# Designing a Nanobody Against the Helical and Loop Face of a Receiver Domain

The target is a response regulator receiver domain from Verrucomicrobiota, and the site poses a mixed chemical problem. Much of the surface is greasy: M54, M55, M61, M65, Y90, M93 and L97 offer sulfur-containing, aromatic and aliphatic side chains. Charge is scattered among them, with acids at E57, D59, E62 and E69 and bases at R66 and R96. A binder must therefore cover hydrophobic ground while placing its polar groups opposite suitable partners.

Structures and binding outcomes alike are computed here, not measured in an experiment.

Target sequence: MNTILLVEDDPACAAMLRTALNTFGHQVVLAPDGKQALRLFDPQSMNVAVVDLMMPEMDGMELIMRLQEREPGVRVIAMTGGGRGKPEAYLRMAERLGAVKSLAKPFPLEALRQAVGECLDA

The binder is a nanobody, numbered sequentially along its chain rather than by an antibody scheme.

Starting binder sequence: EVQLLESGGGLVQPGGSLRLSCAASGRTLSNYYMGWFRQAPGKGREFVATIKWGDGLTYYGDSVKGRFTISRDNSKNTAYLQMNSLRAEDTAVYYCAAARSLRDILLGGDDPDYWGQGTQVTVSS

Backbone model:
């Protein structure tokens, strides 16, 4: 069991993902935006962050860079909304910024479980 | 309305150095990212480097990392690109751009809010 920083501004999505991560055996600290994510981030207890790229304030790409500055060892899983835009371009850019996994919404919850498991095992 | 004006381009030998400037006029860009792009003949526009105006967060394209340094002087409302160890493949028109988010500056295209007119850099022996 590990503490995961979940950064998601949509309350319904955040609740669903928190419940899923709890069911997978992880504790979750939820941040509704990038500023709160940086305030709540504790590199001593949080080795994995799940970050939504499409947030209205500090965008998720900036957040990835700032988390990496504080703790180069943090594993970031990027996620982005589907339907609009160019999700492949956003996911490739997140990986160039240091995200180790990327998930395009909608994704099966098993994909989240596997991505988190791989980040914690590595 | 903001206008971006590049300067400092020119002809330089391989291994040489050049410093580009991007002066911004019109209004304060405190929450903007300032960035440099380049376009060689027959190629698409390539991201070079960016700096966040307010706190100096920087990011570099892989092809220039370690050779180029981006900086800013808030009192002069100007961003700089110091280009060292120049190579023939660095030959391009260099454009300054400004955007409100890192996402918009890194993706380029029509996403940045403001663009300069470009300055030519030619690396030739």
């Amino acid at each position: 069991m590990n503490t995961i920083l979940l950064v998601e501004d949509d309350p319904a999505c955040a609740a669903m993902l928190r419940t899923a991560l709890n069911t997978f055996g992880h504790q979750v600290v939820l941040a509704p935006d990038g500023k709160q994510a940086l305030r709540l981030f504790d590199p001593q207890s949080m080795n994995v962050a799940v970050v939504d790229l499409m947030m209205p304030e500090m965008d998720g790409m900036e957040l990835i860079m700032r988390l990496q500055e504080r703790e180069p060892g943090v594993r970031v899983i990027a996620m982005t909304g589907g339907g609009r835009g160019k999700p492949e371009a956003y996911l490739r850019m997140a990986e160039r910024l240091g995200a180790v996994k990327s998930l395009a919404k909608p994704f099966p919850l098993e994909a989240l479980r596997q991505a988190v498991g791989e980040c914690l095992d590595a | 309305e903001v206008q971006l004006l590049e300067s400092g381009g020119g002809l330089v030998q391989p291994g040489g150095s050049l410093r580009l400037s991007c002066a911004a006029s019109g209004r304060t860009l405190s929450n903007y990212y300032m960035g440099w792009f380049r376009q060689a003949p027959g190629k698409g526009r390539e991201f070079v480097a960016t700096i966040k105006w307010g706190d100096g967060l920087t990011y570099y394209g892989d092809s220039v990392k370690g050779r180029f340094t981006i900086s800013r002087d808030n009192s002069k409302n100007t961003a700089y690109l110091q280009m060292n160890s120049l190579r023939a493949e660095d030959t391009a028109v260099y454009y300054c751009a400004a955007a409100r988010s890192l996402r918009d500056i890194l993706l380029g295209g029509d996403d940045p809010d403001y663009w300069g007119q470009g300055t030519q850099v030619t690396v030739s022996s």

In the starting model, all three CDRs take part. From CDR1, Y33 hydrogen-bonds to the target's E62. From CDR2, K52 forms a salt bridge with E62 and D55 forms one with R66, while L57 and Y59 cover M65 and its neighbours. From CDR3, L102, R103, L106 and L107 spread over the target's methionines, Y90 and L97. Each variant below is built on the running best, which at first is this starting design.

## 1. L102→E

The first mutation replaces the CDR3 leucine L102 with glutamate, and it is predicted to impair binding severely. In the starting design, L102 rests against the target's M61, E62 and M65, and its backbone hydrogen-bonds to D59. The model gives no trustworthy placement for E102, so its new contacts cannot be read. A likely reason for the drop is charge: the mutation puts an acid where an uncharged side chain sat beside D59 and E62. The starting design remains the running best.

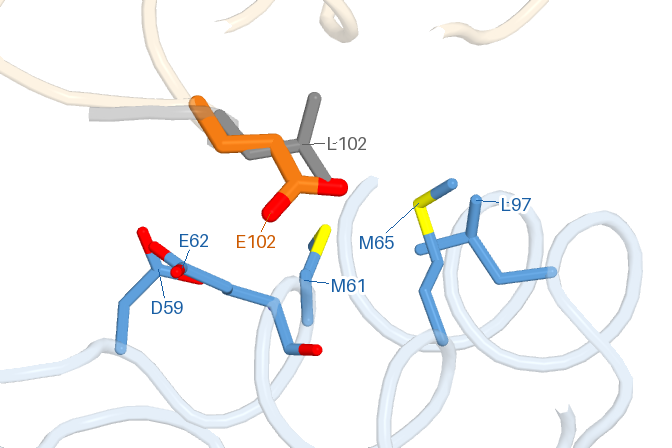
L102→E, with the variant laid onto the earlier design's pose, near the target's D59, M61, E62, M65 and L97; the old side chain is gray, the new one orange and the target's residues blue. Throughout, dashed lines are the polar contacts of just the one model drawn; the text counts only contacts that most of the models share.

## 2. L57→T and Y59→F

This variant carries two CDR2 mutations, L57→T and Y59→F. Together they are predicted to destabilize the complex by a large margin. Before the change, L57 lies against the target's M65 and R66, and Y59 against M65 and L97. Neither new residue is placed with confidence. Threonine is smaller and more polar than leucine, which may weaken the cover over M65, but the two mutations are not separated and neither can be blamed alone. The running best is unchanged.

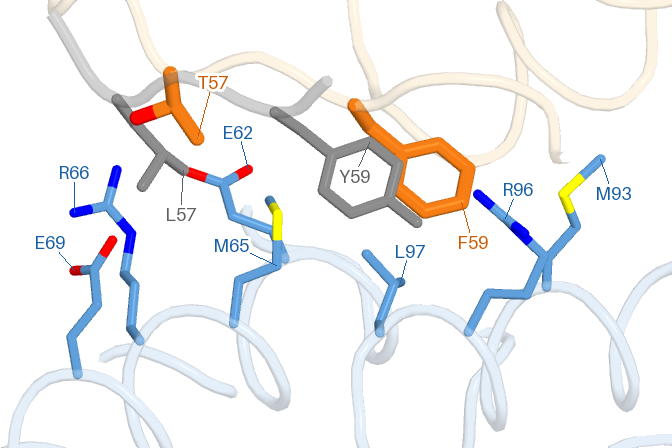
L57→T and Y59→F, with the target's E62, M65, R66, E69, M93, R96 and L97.

## 3. Y33→F

Here the CDR1 tyrosine Y33 loses only its hydroxyl group, becoming phenylalanine. Predicted binding is greatly improved, and F33 is carried forward in the new running best. The hydrogen bond from Y33 to the target's E62 disappears, and the F33 ring now sits against E62 instead. Elsewhere, L107 gains contact with M61, while L102 gives up its contact with M65. One plausible inference is that burying the hydroxyl cost more than its hydrogen bond returned, leaving the plain aromatic ring as the better fit.

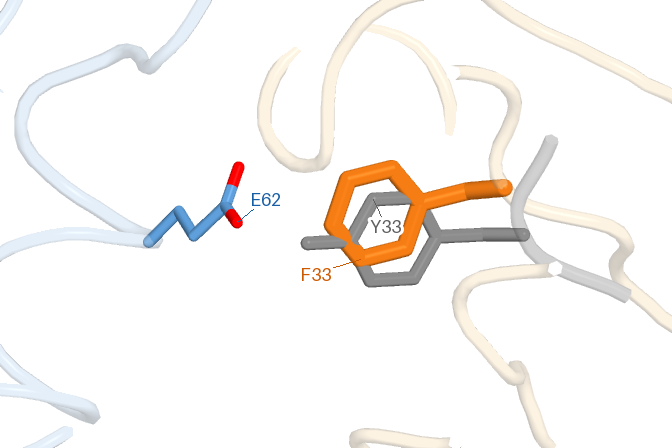
Y33→F, beside the target's E62.

## 4. F33→D and L102→N

Two positions change at once: F33 in CDR1 becomes aspartate, and L102 in CDR3 becomes asparagine. The pair is predicted to be highly damaging. In the running best, F33 touches the target's E62, while L102 covers M61 and E62 and keeps its backbone hydrogen bond to D59. Neither replacement has a reliable modelled position. Both mutations trade a hydrophobic side chain for a polar one, and D33 also brings negative charge towards E62, so the combined loss is unsurprising, though its division between the two is unknown. The variant is not kept.

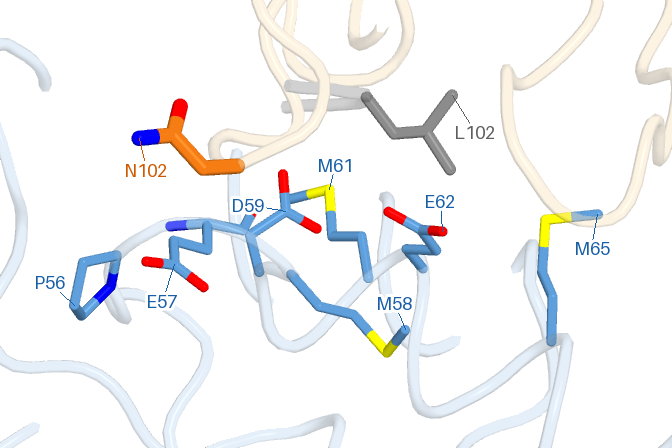
L102→N, with the variant laid onto the earlier design's pose, near the target's P56, E57, M58, D59, M61, E62 and M65.

## 5. D110→E

D110, late in CDR3, is lengthened to glutamate with its charge preserved. The variant is less likely to bind, by the model, and is set aside. Neither D110 nor E110 makes a steady contact with the target, so the contacts do not explain the reduction. An effect on the loop itself is possible, but nothing here shows it.

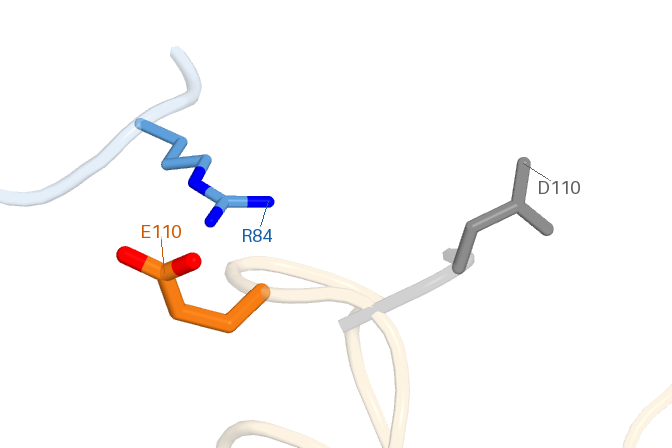
D110→E, with the old binder laid onto the new pose, near the target's R84.

## 6. K52→H and L107→F

This variant combines K52→H in CDR2 with L107→F in CDR3. Predicted binding is sharply reduced. K52 had lain against the target's E62 and formed a salt bridge with it, despite having the like-charged R66 nearby; H52 loses that bridge and makes only slight contact with R66. F107, by contrast, keeps L107's contacts with M61, Y90 and M93 and adds A89. The lost salt bridge is therefore the more visible deficit, but the mutations were made together, and the larger ring at 107 is not cleared of blame. The running best stands.

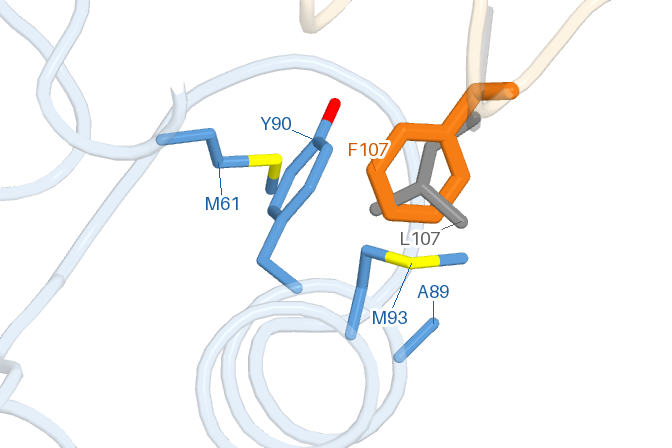
L107→F, with the target's M61, A89, Y90 and M93.

## 7. S101→R and D110→E

The CDR3 mutation S101→R is now joined by D110→E, the change already seen alone on this same background. The pair is predicted to improve binding, and both mutations enter the running best. S101 only grazed the target's D59, whereas R101 reaches M55, E57 and D59, though lightly. Neighbouring R103 also gains a hydrogen bond to the backbone of M55 and a salt bridge with D59. Because D110→E alone reduced predicted binding, the gain most likely depends on S101→R. A positive side chain suits the acidic pair E57 and D59.

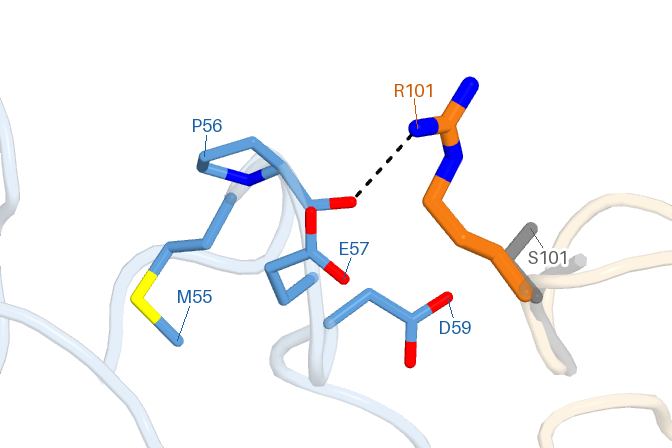
S101→R, near the target's M55, P56, E57 and D59.

## 8. G54→S and R103→I

G54 in CDR2 becomes serine, and R103 in CDR3 becomes isoleucine. The double variant is more likely to bind, by the model, and it becomes the running best. I103 gives up R103's salt bridge with the target's D59 and its hydrogen bond to the backbone of M55. It still covers M54, D59, M61 and Y90, and its own backbone still hydrogen-bonds to D59. L106 loses contact with L97, and L107 with M61. Position 54 has no steady contact before or after. An aliphatic side chain plausibly suits the greasy patch around M54 and M61, but the benefit belongs to the pair as tested.

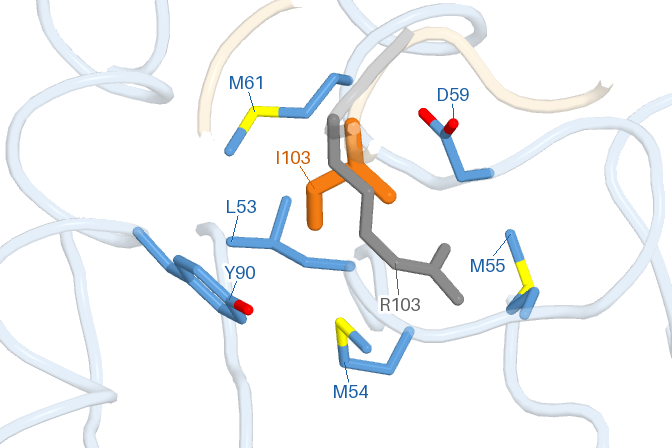
R103→I, with the target's L53, M54, M55, D59, M61 and Y90.

## 9. L106→I and D111→L

Two further CDR3 mutations are paired: L106→I and D111→L. Together they are predicted to impair binding. I106 retains L106's contact with the target's M93, and L111 gains a contact with R84 where D111 had none. Counting contacts would not anticipate this reduction, and the variant does not show which mutation causes it. Neither is carried forward.

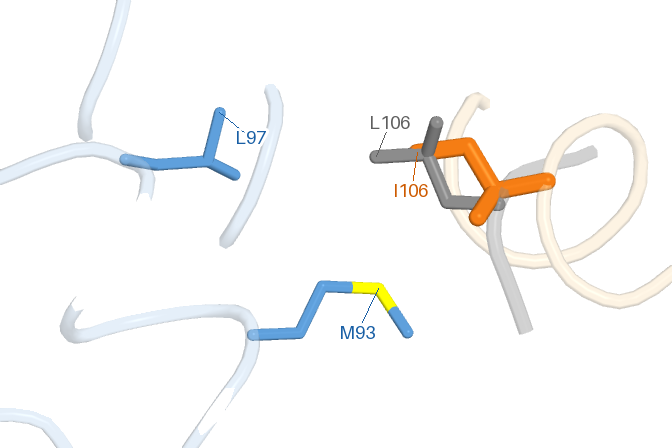
L106→I, near the target's M93 and L97.

## 10. L107→G

In this variant the CDR3 leucine L107 is cut back to glycine. The complex is predicted to be destabilized, so the leucine stays. L107 covers the target's Y90 and M93; G107 has no steady contact with the target. I103 also loses its contact with Y90, while the backbone of neighbouring G108 gains a hydrogen bond to Y90. That new bond evidently does not compensate in the model, probably because the hydrophobic side chain is gone.

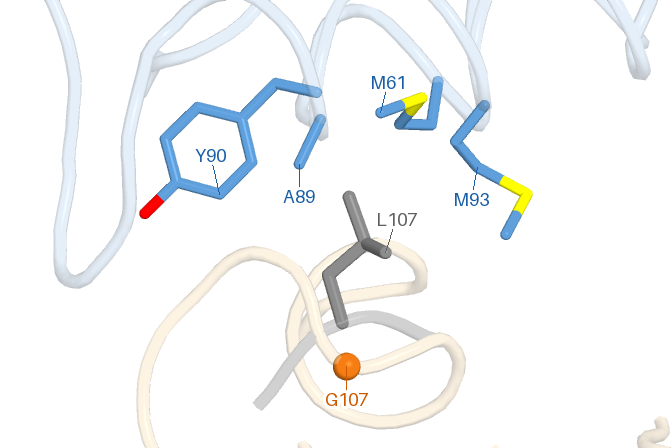
L107→G, with the target's M61, A89, Y90 and M93.

## 11. R101→W and I103→D

R101 becomes tryptophan and I103 becomes aspartate, both in CDR3. The combination is predicted to be very damaging. W101 makes broad contact with the target's P56, E57, M58 and D59, compared with E57 and D59 for R101. D103, however, loses the contacts with M54 and M61, keeping only Y90 and the backbone hydrogen bond to D59. L106 regains L97. The acid at 103 now lies close to the like-charged D59, a probable source of strain, though the loss of R101's positive charge may contribute too. The running best is retained.

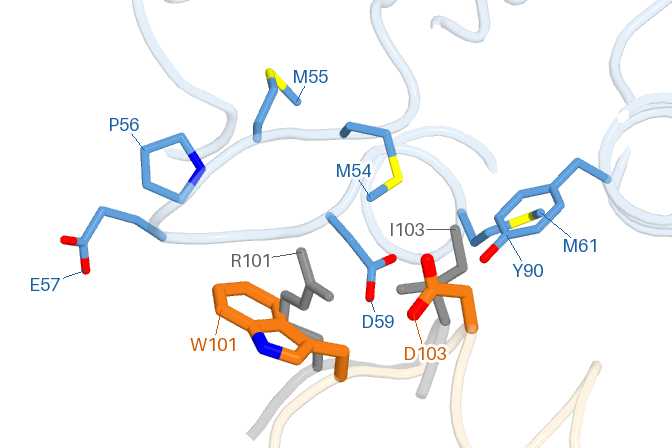
R101→W and I103→D, near the target's M54, M55, P56, E57, D59, M61 and Y90.

## 12. N31→D

N31, in CDR1, is exchanged for aspartate. Predicted binding is essentially unchanged, and the running best stays as it was. Neither residue makes a steady contact with the target, which is consistent with an added negative charge being tolerated here.

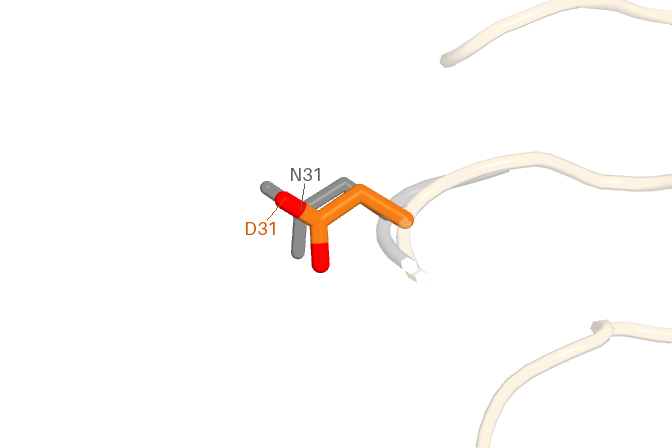
N31→D, where no target residue is close enough to be drawn.

## 13. Y59→H and L102→H

Histidine replaces both Y59 in CDR2 and L102 in CDR3. The double variant is far less likely to bind, by the model. Y59 had covered the target's M65 and L97, while L102 had covered M61 and E62 and supplied a backbone hydrogen bond to D59. The model cannot settle either histidine into a dependable position. Histidine is more polar than leucine, which may suit the surface around M61 poorly, but the contributions of the two positions remain entangled. The variant is dropped.

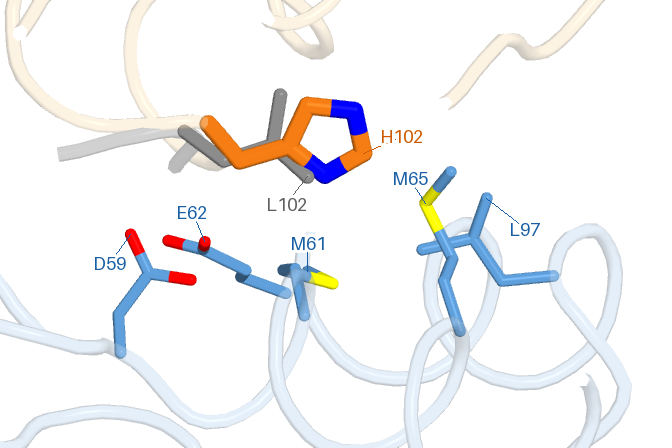
L102→H, near the target's D59, M61, E62, M65 and L97.

## 14. F33→V

The CDR1 phenylalanine F33 is trimmed to valine, which keeps the position hydrophobic but removes the ring. This is predicted to be damaging, and F33 is retained. V33 has no steady contact with the target, whereas F33 lay against E62. L57 picks up a contact with E62, apparently without making good the loss. The smaller side chain probably reaches too little of the target.

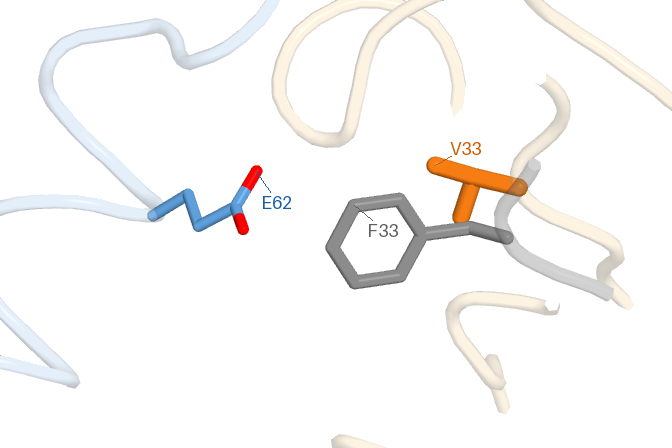
F33→V, beside the target's E62.

## 15. F33→E and G109→R

F33 becomes glutamate, and G109 in CDR3 becomes arginine. The pair is predicted to weaken binding dramatically. E33 now sits close to the target's E62, acid against acid, in place of the ring's contact. G109 had only brushed Y90, and R109 makes no steady contact. Repulsion at position 33 is a reasonable suspect, although the arginine could also contribute. The running best does not change.

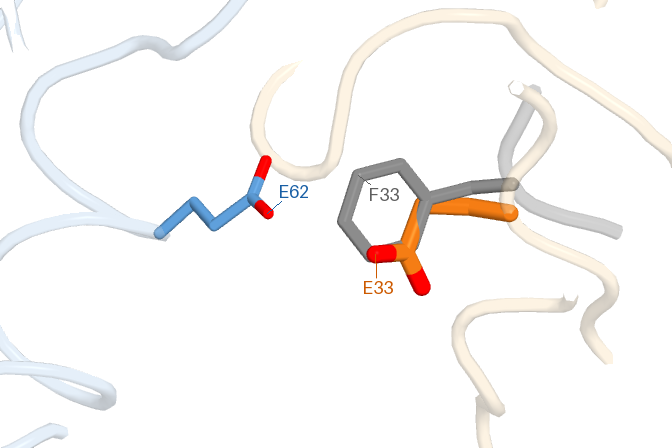
F33→E, beside the target's E62.

## 16. L106→R

The CDR3 leucine L106 is replaced by arginine, a long side chain with a positive charge. Predicted binding is reduced, and the leucine is kept. R106 still lies against the target's M93, but it also comes close to R96. Like charges there probably offset the contact that survives.

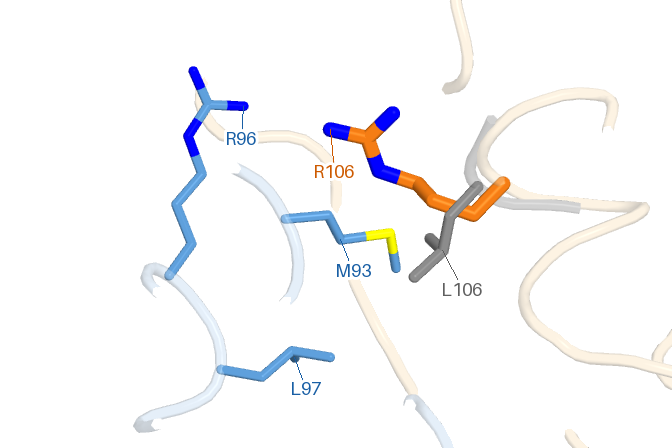
L106→R, with the target's M93, R96 and L97.

## The final design

The overall best is the design carrying Y33→F, G54→S, S101→R, R103→I and D110→E. It is predicted to bind far better than the starting design, and its modelled interface is confident.

Final binder sequence: EVQLLESGGGLVQPGGSLRLSCAASGRTLSNYFMGWFRQAPGKGREFVATIKWSDGLTYYGDSVKGRFTISRDNSKNTAYLQMNSLRAEDTAVYYCAAARRLIDILLGGEDPDYWGQGTQVTVSS

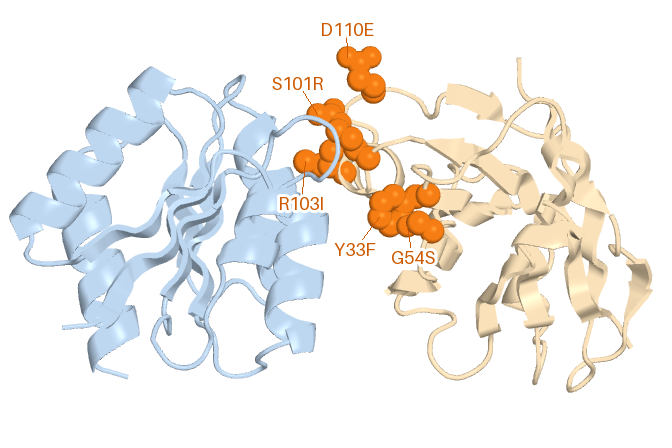
The whole final complex, with the target pale blue, the binder pale orange and the side chains that differ from the start shown as orange spheres.

## What this target wants from a binder

The predictions favor a hydrophobic core with charges placed selectively around it. At position 33, phenylalanine is preferred over tyrosine and valine, which points to an aromatic ring without a hydroxyl; acids there appear only in poorly ranked pairs, facing the target's E62. Position 102 favors leucine against M61 and E62. Glutamate alone is severely damaging in the model, and asparagine and histidine fare badly in combinations.

Leucine is also favored at 107, over Y90 and M93: glycine loses the contact, while phenylalanine was tested only alongside the loss of K52. At 106, leucine is preferred to arginine, which approaches R96; isoleucine remains unresolved because it came with another mutation. Isoleucine at 103 belongs to an improved pair, and aspartate there to a poor one. L57 and Y59 cover M65, but their substitutions were never tested singly.

For charge, the models favor a base at 101 near E57 and D59, K52 opposite E62, and D55 opposite R66. In the final model, the framework residue D62 also pairs with R96. The K52 and D55 preferences are tentative, since K52 changed only within a pair and D55 never changed. What the predictions advise against is an acid facing D59 or E62, a base beside R96, or a shortened side chain over Y90 and M93. Positions without contact still need checking: N31→D is neutral, yet D110→E alone is unfavorable.